User: My target is a transposase family protein from Lactiplantibacillus sp. 231-9.

Target sequence: MSQNHFIEDTLQIKDPNIICTDIDSSDPSKQVVHAKLTYPLENCPLCGQPEVVRFGTNLINVRMPPVKERPIILKLRKQRYRCKSCKHTFSAQTSLVKPHCQISEDTKQMII

Starting minibinder: DILTADEMLKLGIDRQDIEHNAYAPGYPAEDEPEDKDGNWVKLTYIVRPDSNGYPVARVLSMEILQ

Computed backbone of the complex, before any changes:
């Protein structure tokens, strides 16, 4: 069992496609965990064609439940994909990390 | 340069990513959205609440990818 697997279990990361790559504990007020989310994807989830390629990444910051009262920030680099058939791009998905707040479907409220 | 959440959505930044970054303020996020002209851009930004509590992005850098 690697150090990264132990940390994934401690943080309750249950998605096998999320691999922790580094932990920065240098700031005693928090821990910063670096991770990647990637998986093989053969068929486009939108059109079904086997035309999917890897297409860049994006980096998001997820506030995780604290461990020993120390905040955990997960810096999650998500693989992006593009379907060459329908030309849509999208990021790798996981149910493990959910938003803590929701942006309303009525986005005009956010503009106000 | 400040982007509202609506402007981020129009650039194709995922709604869930905006929400996650807003809940973890002070950390740079990255994305490669497609602008209105069909150019892919490398965007680095920080999401923070505005005075009303709504998420806005302060753009740290933007680079057109070829």

How does this design sit?

Advisor: All structures and binding outcomes here are computed, not measured, and may be mistaken. The binder's second strand runs along a target strand, where binder E30 pairs backbones with target L59. Its second helix lies over target I60, V62 and the loop around P99. Binder D17, E30 and D31 form salt bridges with target K78, R77 and R80, respectively. This design is the first baseline, and any mutant scoring above the baseline replaces it.

User: In the binder, what about A to S at position 5, A to F at position 29 and E to S at position 30?

Advisor: Both alanines only graze the target, while E30 holds target L59 and R77. The mutant scores far below the baseline, with no reliable placement. Losing the salt bridge may contribute, as may the bulky phenylalanine.

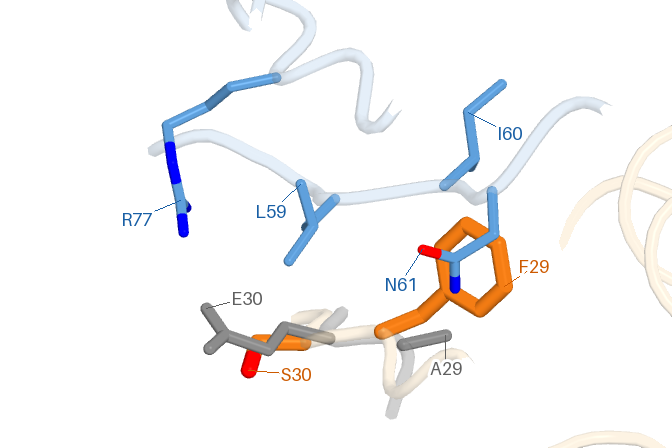
E to S at position 30 and A to F at position 29 are overlaid on the earlier pose near target L59 and R77, with old side chains gray, new ones orange and target residues blue. Dashes in these pictures mark polar contacts in a single prediction; only those that persist from model to model count as bonds in the text.

User: D to N at position 17, E to K at position 19 and D to R at position 31?

Advisor: D17 and D31 pair with target K78 and R80, and E19 lies against target C101 to I103. These substitutions are predicted to impair binding severely, leaving the pose uncertain. Added positive charge probably suits this basic surface poorly.

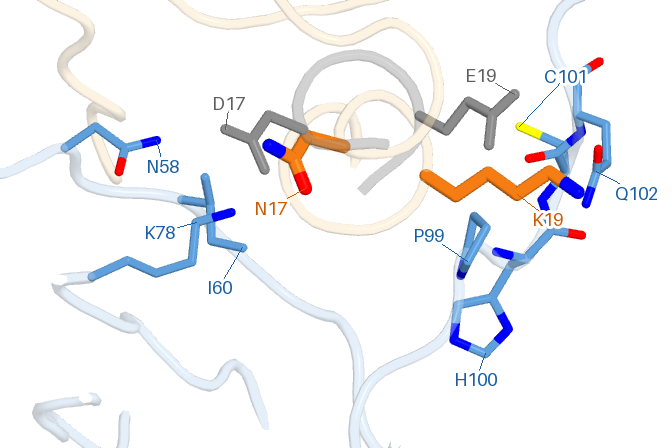
D to N at position 17 and E to K at position 19 are overlaid on the earlier pose near target K78 and C101.

User: D to E at position 17 and E to I at position 32?

Advisor: D17 contacts target N58, I60 and K78, while E32 skims target F55 to T57. This mutant scores below the baseline. The pose shifts, I32 meets target G56 and R80, and E17 keeps only target I60, suggesting that the longer acid fits less well.

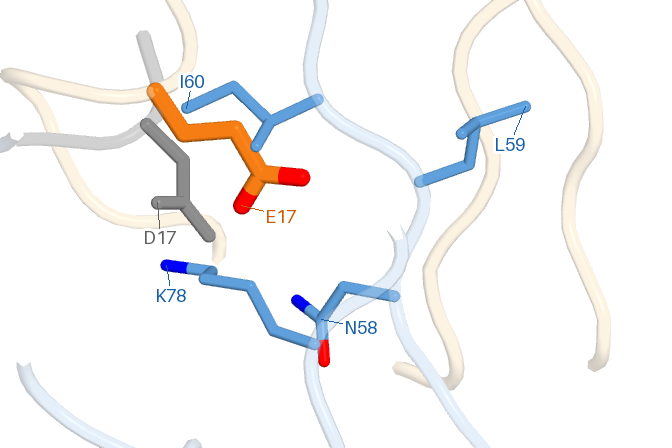
D to E at position 17 appears beside target N58, I60 and K78.

User: D to E at position 6, E to L at position 32 and N to D at position 52?

Advisor: D6 brushes target T107, E32 skims the target strand, and N52 has no stable partner. The combination is predicted to be very damaging, and no dependable pose emerges. Such light contacts do not explain the loss.

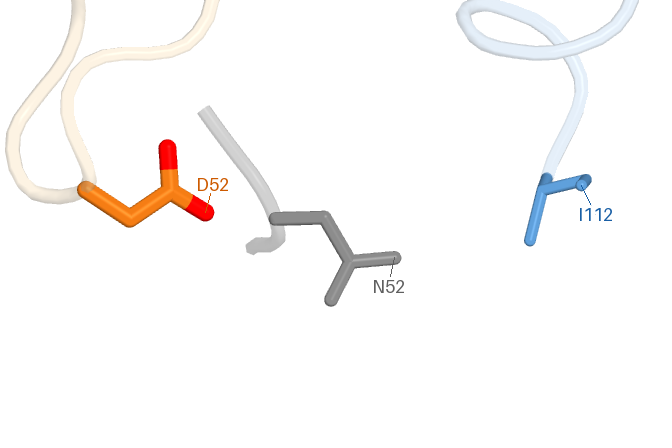
N to D at position 52 is overlaid on the earlier pose near target I112.

User: D to N at position 31 and W to R at position 40?

Advisor: D31 contacts target N58 and R80, and W40 rests on target F55 and T89. The pair is predicted to improve binding and enters the baseline. N31 keeps target N58, R40 keeps target F55, and binder E34 gains a salt bridge to target R82. That may offset the lost bridge to target R80, though neither substitution is isolated.

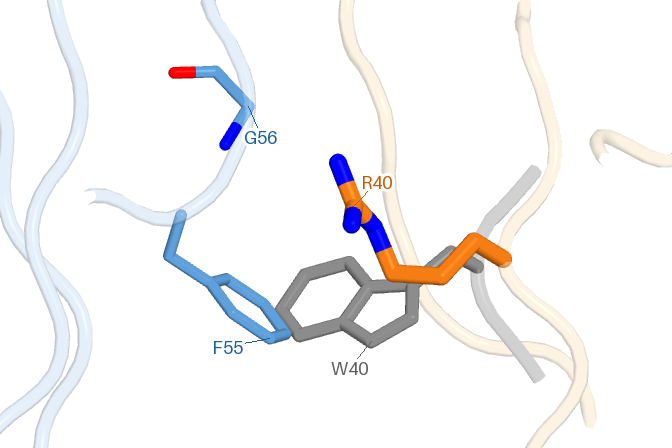
W to R at position 40 appears near target F55 and G56, with the old binder overlaid on the new pose.

User: E to P at position 19, Y to E at position 27, E to R at position 30 and R to K at position 40?

Advisor: In order, these touch target C101 and I103; K30, N61 and I73; L59 and R77; and F55. The mutant scores far below the baseline and cannot be placed confidently. Proline may distort the helix, and R30 may repel target R77.

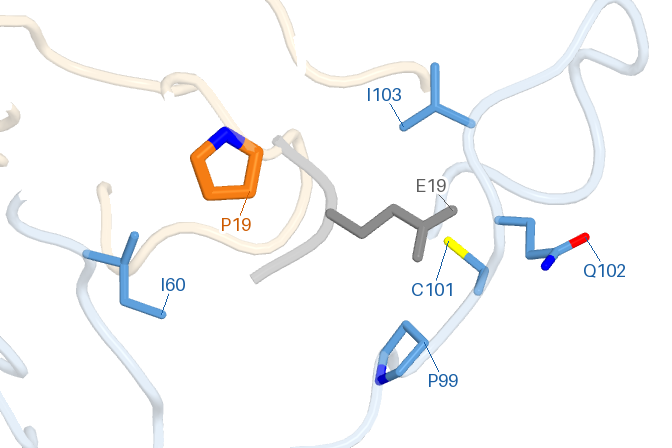
E to P at position 19 is overlaid on the earlier pose near target C101 and I103.

User: A to Y at position 29 and E to L at position 30?

Advisor: A29 grazes target L59 and N61, and E30 bridges to target R77. These are predicted to impair binding greatly, with no clear pose. Leucine cannot form that bridge, and tyrosine may crowd the strands.

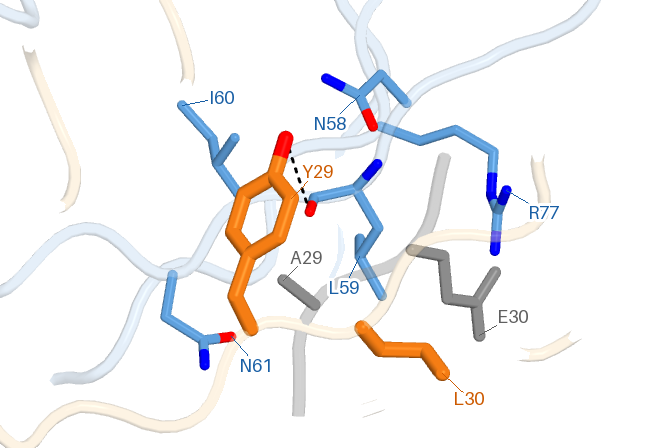
A to Y at position 29 and E to L at position 30 appear near target L59, N61 and R77.

User: E to Q at position 19, E to L at position 32, N to H at position 52 and G to K at position 53?

Advisor: E19 touches target C101 and I103, E32 now rests on target G56, and the others lack steady contacts. The mutant scores far below the baseline. Its pose is unresolved, and a less negative charge is one possible cause.

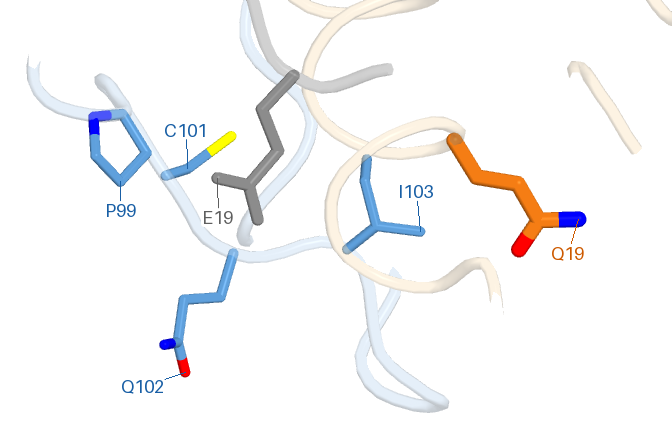
E to Q at position 19 is overlaid on the earlier pose near target C101 and I103.

User: E to Q at position 19, A to S at position 24 and Y to H at position 27?

Advisor: E19 meets target C101 and I103, A24 target N61, and Y27 target K30, N61 and I73. The set is predicted to be highly damaging. S24 adds a hydrogen bond to target N61's backbone, but H27 loses target K30 and Q19 only brushes target P99. Lost packing plausibly outweighs the new bond.

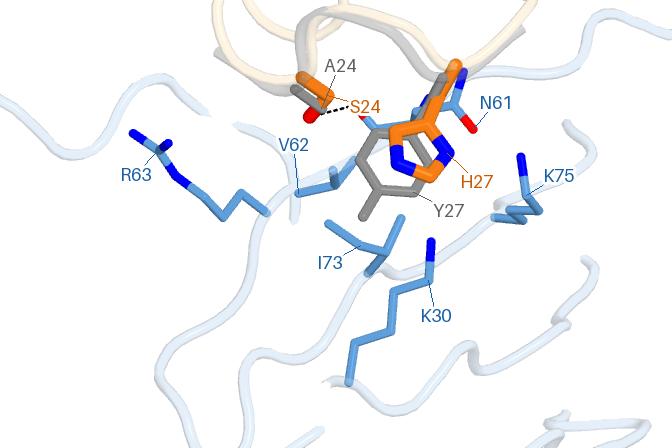
A to S at position 24 and Y to H at position 27 appear near target K30, N61 and I73.

User: D to S at position 1, Y to Q at position 23 and Q to N at position 66?

Advisor: Only Y23 has steady contacts, leaning on target H100 and bonding through its backbone to target R63. This mutant scores above the baseline and replaces it. Q23 keeps the bond but leaves target H100, and binder E32 leaves target G56. The contacts do not explain the gain.

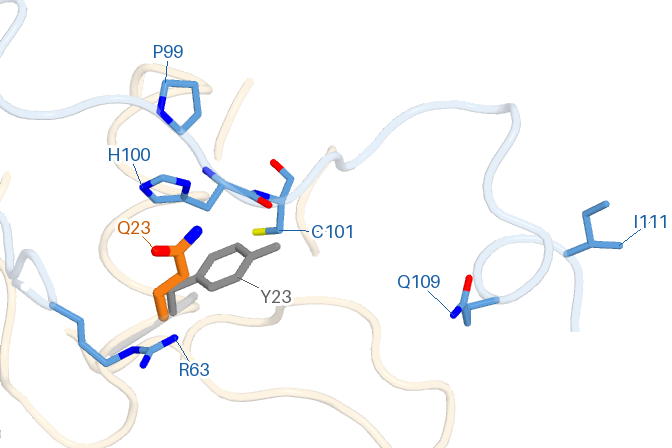
Y to Q at position 23 appears near target R63 and H100.

User: R to L at position 15 and Q to I at position 23?

Advisor: R15 currently has no stable partner, and Q23 bonds to target R63. The pair is predicted to impair binding sharply. L15 reaches target I103, but I23 loses the backbone bond, perhaps because a beta-branched residue suits the helix poorly.

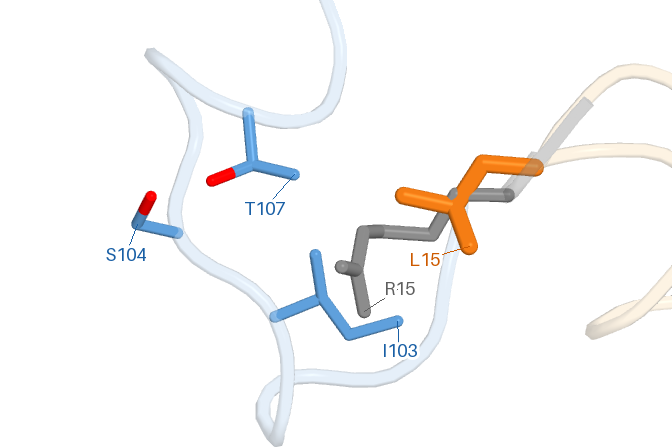
R to L at position 15 appears near target I103 and T107.

User: E to D at position 19, Q to Y at position 23, Y to E at position 27 and A to L at position 29?

Advisor: E19 and A29 make glancing contacts, Q23 bonds to target R63, and Y27 engages target K30, N61 and I73. The mutant scores far below the baseline, without a trustworthy pose. Removing the ring at position 27 is a plausible contributor.

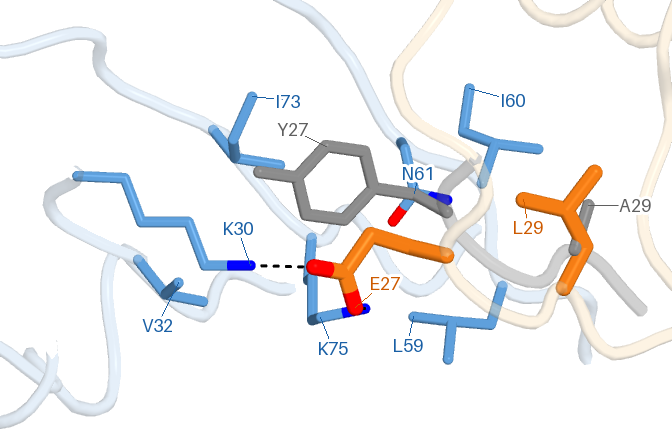
Y to E at position 27 and A to L at position 29 appear near target K30, N61 and I73.

User: I to T at position 2, A to M at position 22, P to L at position 33 and S to K at position 51?

Advisor: None touches the target steadily. Together they are predicted to be advantageous, and all join the baseline. The new residues also lack steady contacts, but binder E32 now meets target G56 and hydrogen-bonds to target T57 and N58, while binder D17 loses its bond to target N58. Removing proline may let the strand settle closer.

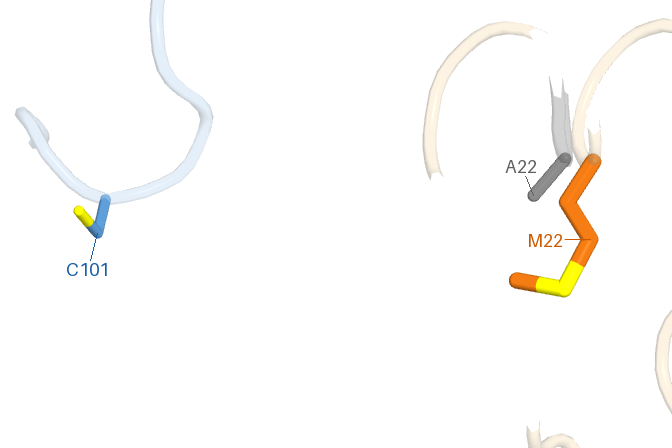
A to M at position 22 appears with target C101.

User: Q to E at position 23 and N to Q at position 66?

Advisor: Q23 now only grazes target R63, and N66 has no lasting contact. The pair is predicted to be tolerated, scoring about level, so the baseline stays. E23 hydrogen-bonds to target R63 and H100, possibly gaining little over bonds to water.

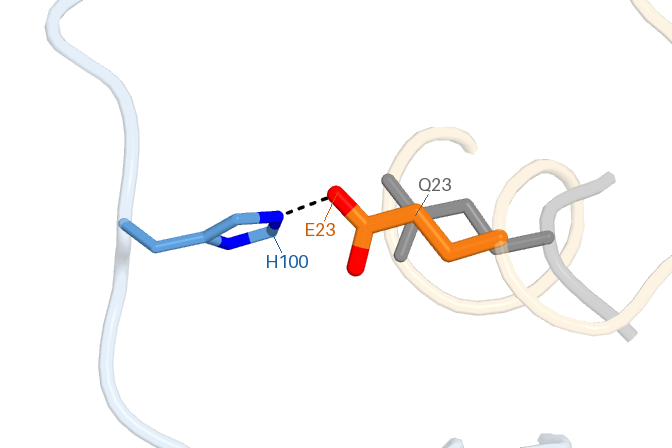
Q to E at position 23 appears beside target H100.

User: H to F at position 20 and N to T at position 21?

Advisor: H20 sits against target V62 and V97, and N21 hydrogen-bonds to target N61's backbone and side chain. The mutant scores far below the baseline. F20 meets target I60, V62 and P99, T21 loses the bonds, and the pose shifts, breaking binder E30's salt bridge despite new bonds elsewhere. The original pair probably helps align the binder.

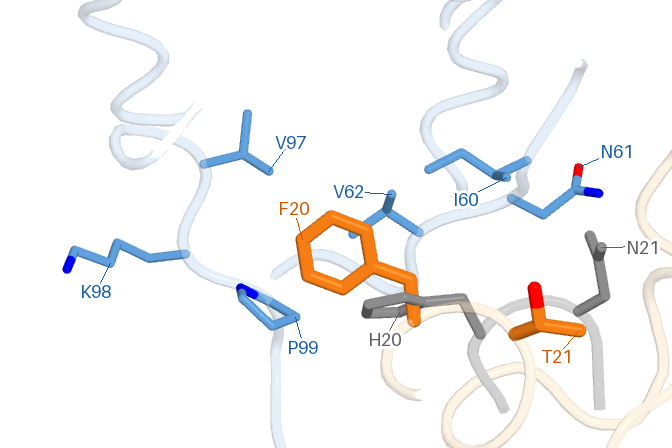
H to F at position 20 and N to T at position 21 appear near target N61, V62 and V97.

User: E to P at position 19, A to V at position 24, E to Q at position 30 and E to R at position 34?

Advisor: E19 skims target H100, A24 touches target N61, and E30 and E34 pair with target R77 and R82. The set is predicted to be severely damaging, with no convincing placement. Removing both bridging acids likely contributes.

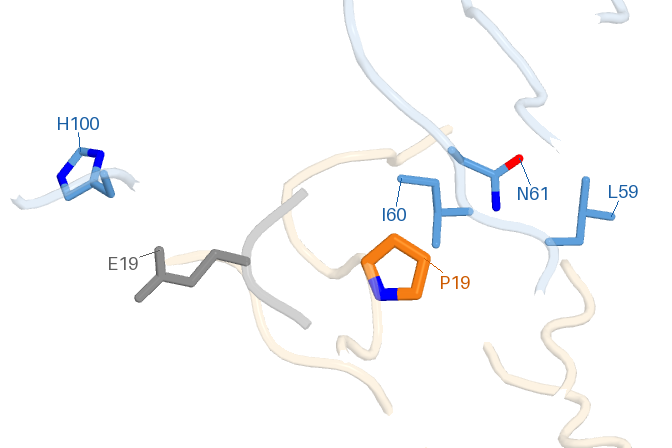
E to P at position 19 is overlaid on the earlier pose near target I60 and H100.

User: P to I at position 28, A to G at position 29 and E to K at position 30?

Advisor: P28's backbone bonds to target N61 and K75, A29 grazes the target strand, and E30 bridges to target R77. This scores far below the baseline, its pose undetermined. Lysine may repel that arginine, and glycine may loosen the binder strand.

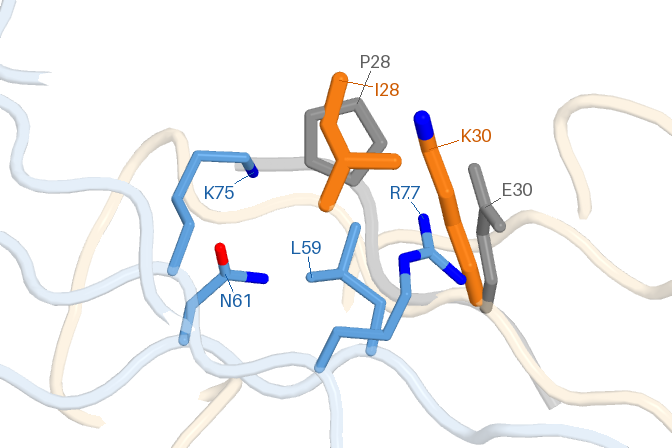
P to I at position 28 and E to K at position 30 are overlaid on the earlier pose near target K75 and R77.

User: P to E at position 28, A to V at position 29 and R to H at position 40?

Advisor: P28 bonds to target N61 and K75, A29 brushes target L59 and N61, and R40 rests on target F55. These are predicted to impair binding. V29 gains packing against target L59 and I60, and H40 keeps target F55, but binder N21, Y27 and E28 each lose a hydrogen bond to target N61, which may explain the drop.

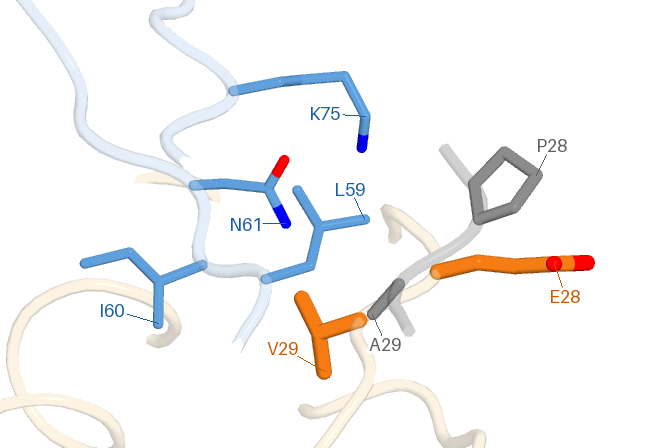
P to E at position 28 and A to V at position 29 appear near target L59, N61 and K75.

User: Which design comes out best?

Advisor: The baseline carrying S1, T2, M22, Q23, N31, L33, R40, K51 and N66 scores far above the start, with a confidently predicted interface.

Its sequence: STLTADEMLKLGIDRQDIEHNMQAPGYPAENELEDKDGNRVKLTYIVRPDKNGYPVARVLSMEILN

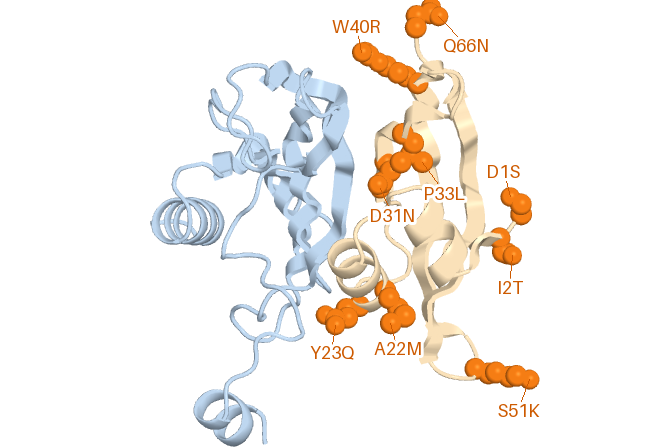
The final complex shows the target in pale blue and the binder in pale orange, with side chains that differ from the start as orange spheres.

User: What does this target want from a binder?

Advisor: The predictions favor an acidic strand laid along target G56 to L59. Binder E30 pairs backbones with target L59 and bridges to target R77, binder E32 bonds to target T57 and N58, and binder E34 and D17 meet target R82 and K78. Not every acid is needed, since neutral N31 serves against target N58, alongside R40 on target F55.

They also favor surrounding target N61 with an amide at binder position 21, a small alanine at 24, a tyrosine at 27 that reaches target K30 and I73, and the backbone of P28. Binder H20 covers target V62 and V97, while position 23 accepts glutamine or glutamate.

Because substitutions come in groups, individual roles remain inferences. Still, every mutant replacing binder E19, Y27 or E30 scores far lower, although E19's fading contacts do not explain its part. The predictions argue against those replacements, against turning interface acids into bases, against bulk at position 29, and against trading the hydrogen bonds around target N61 for extra hydrophobic contact.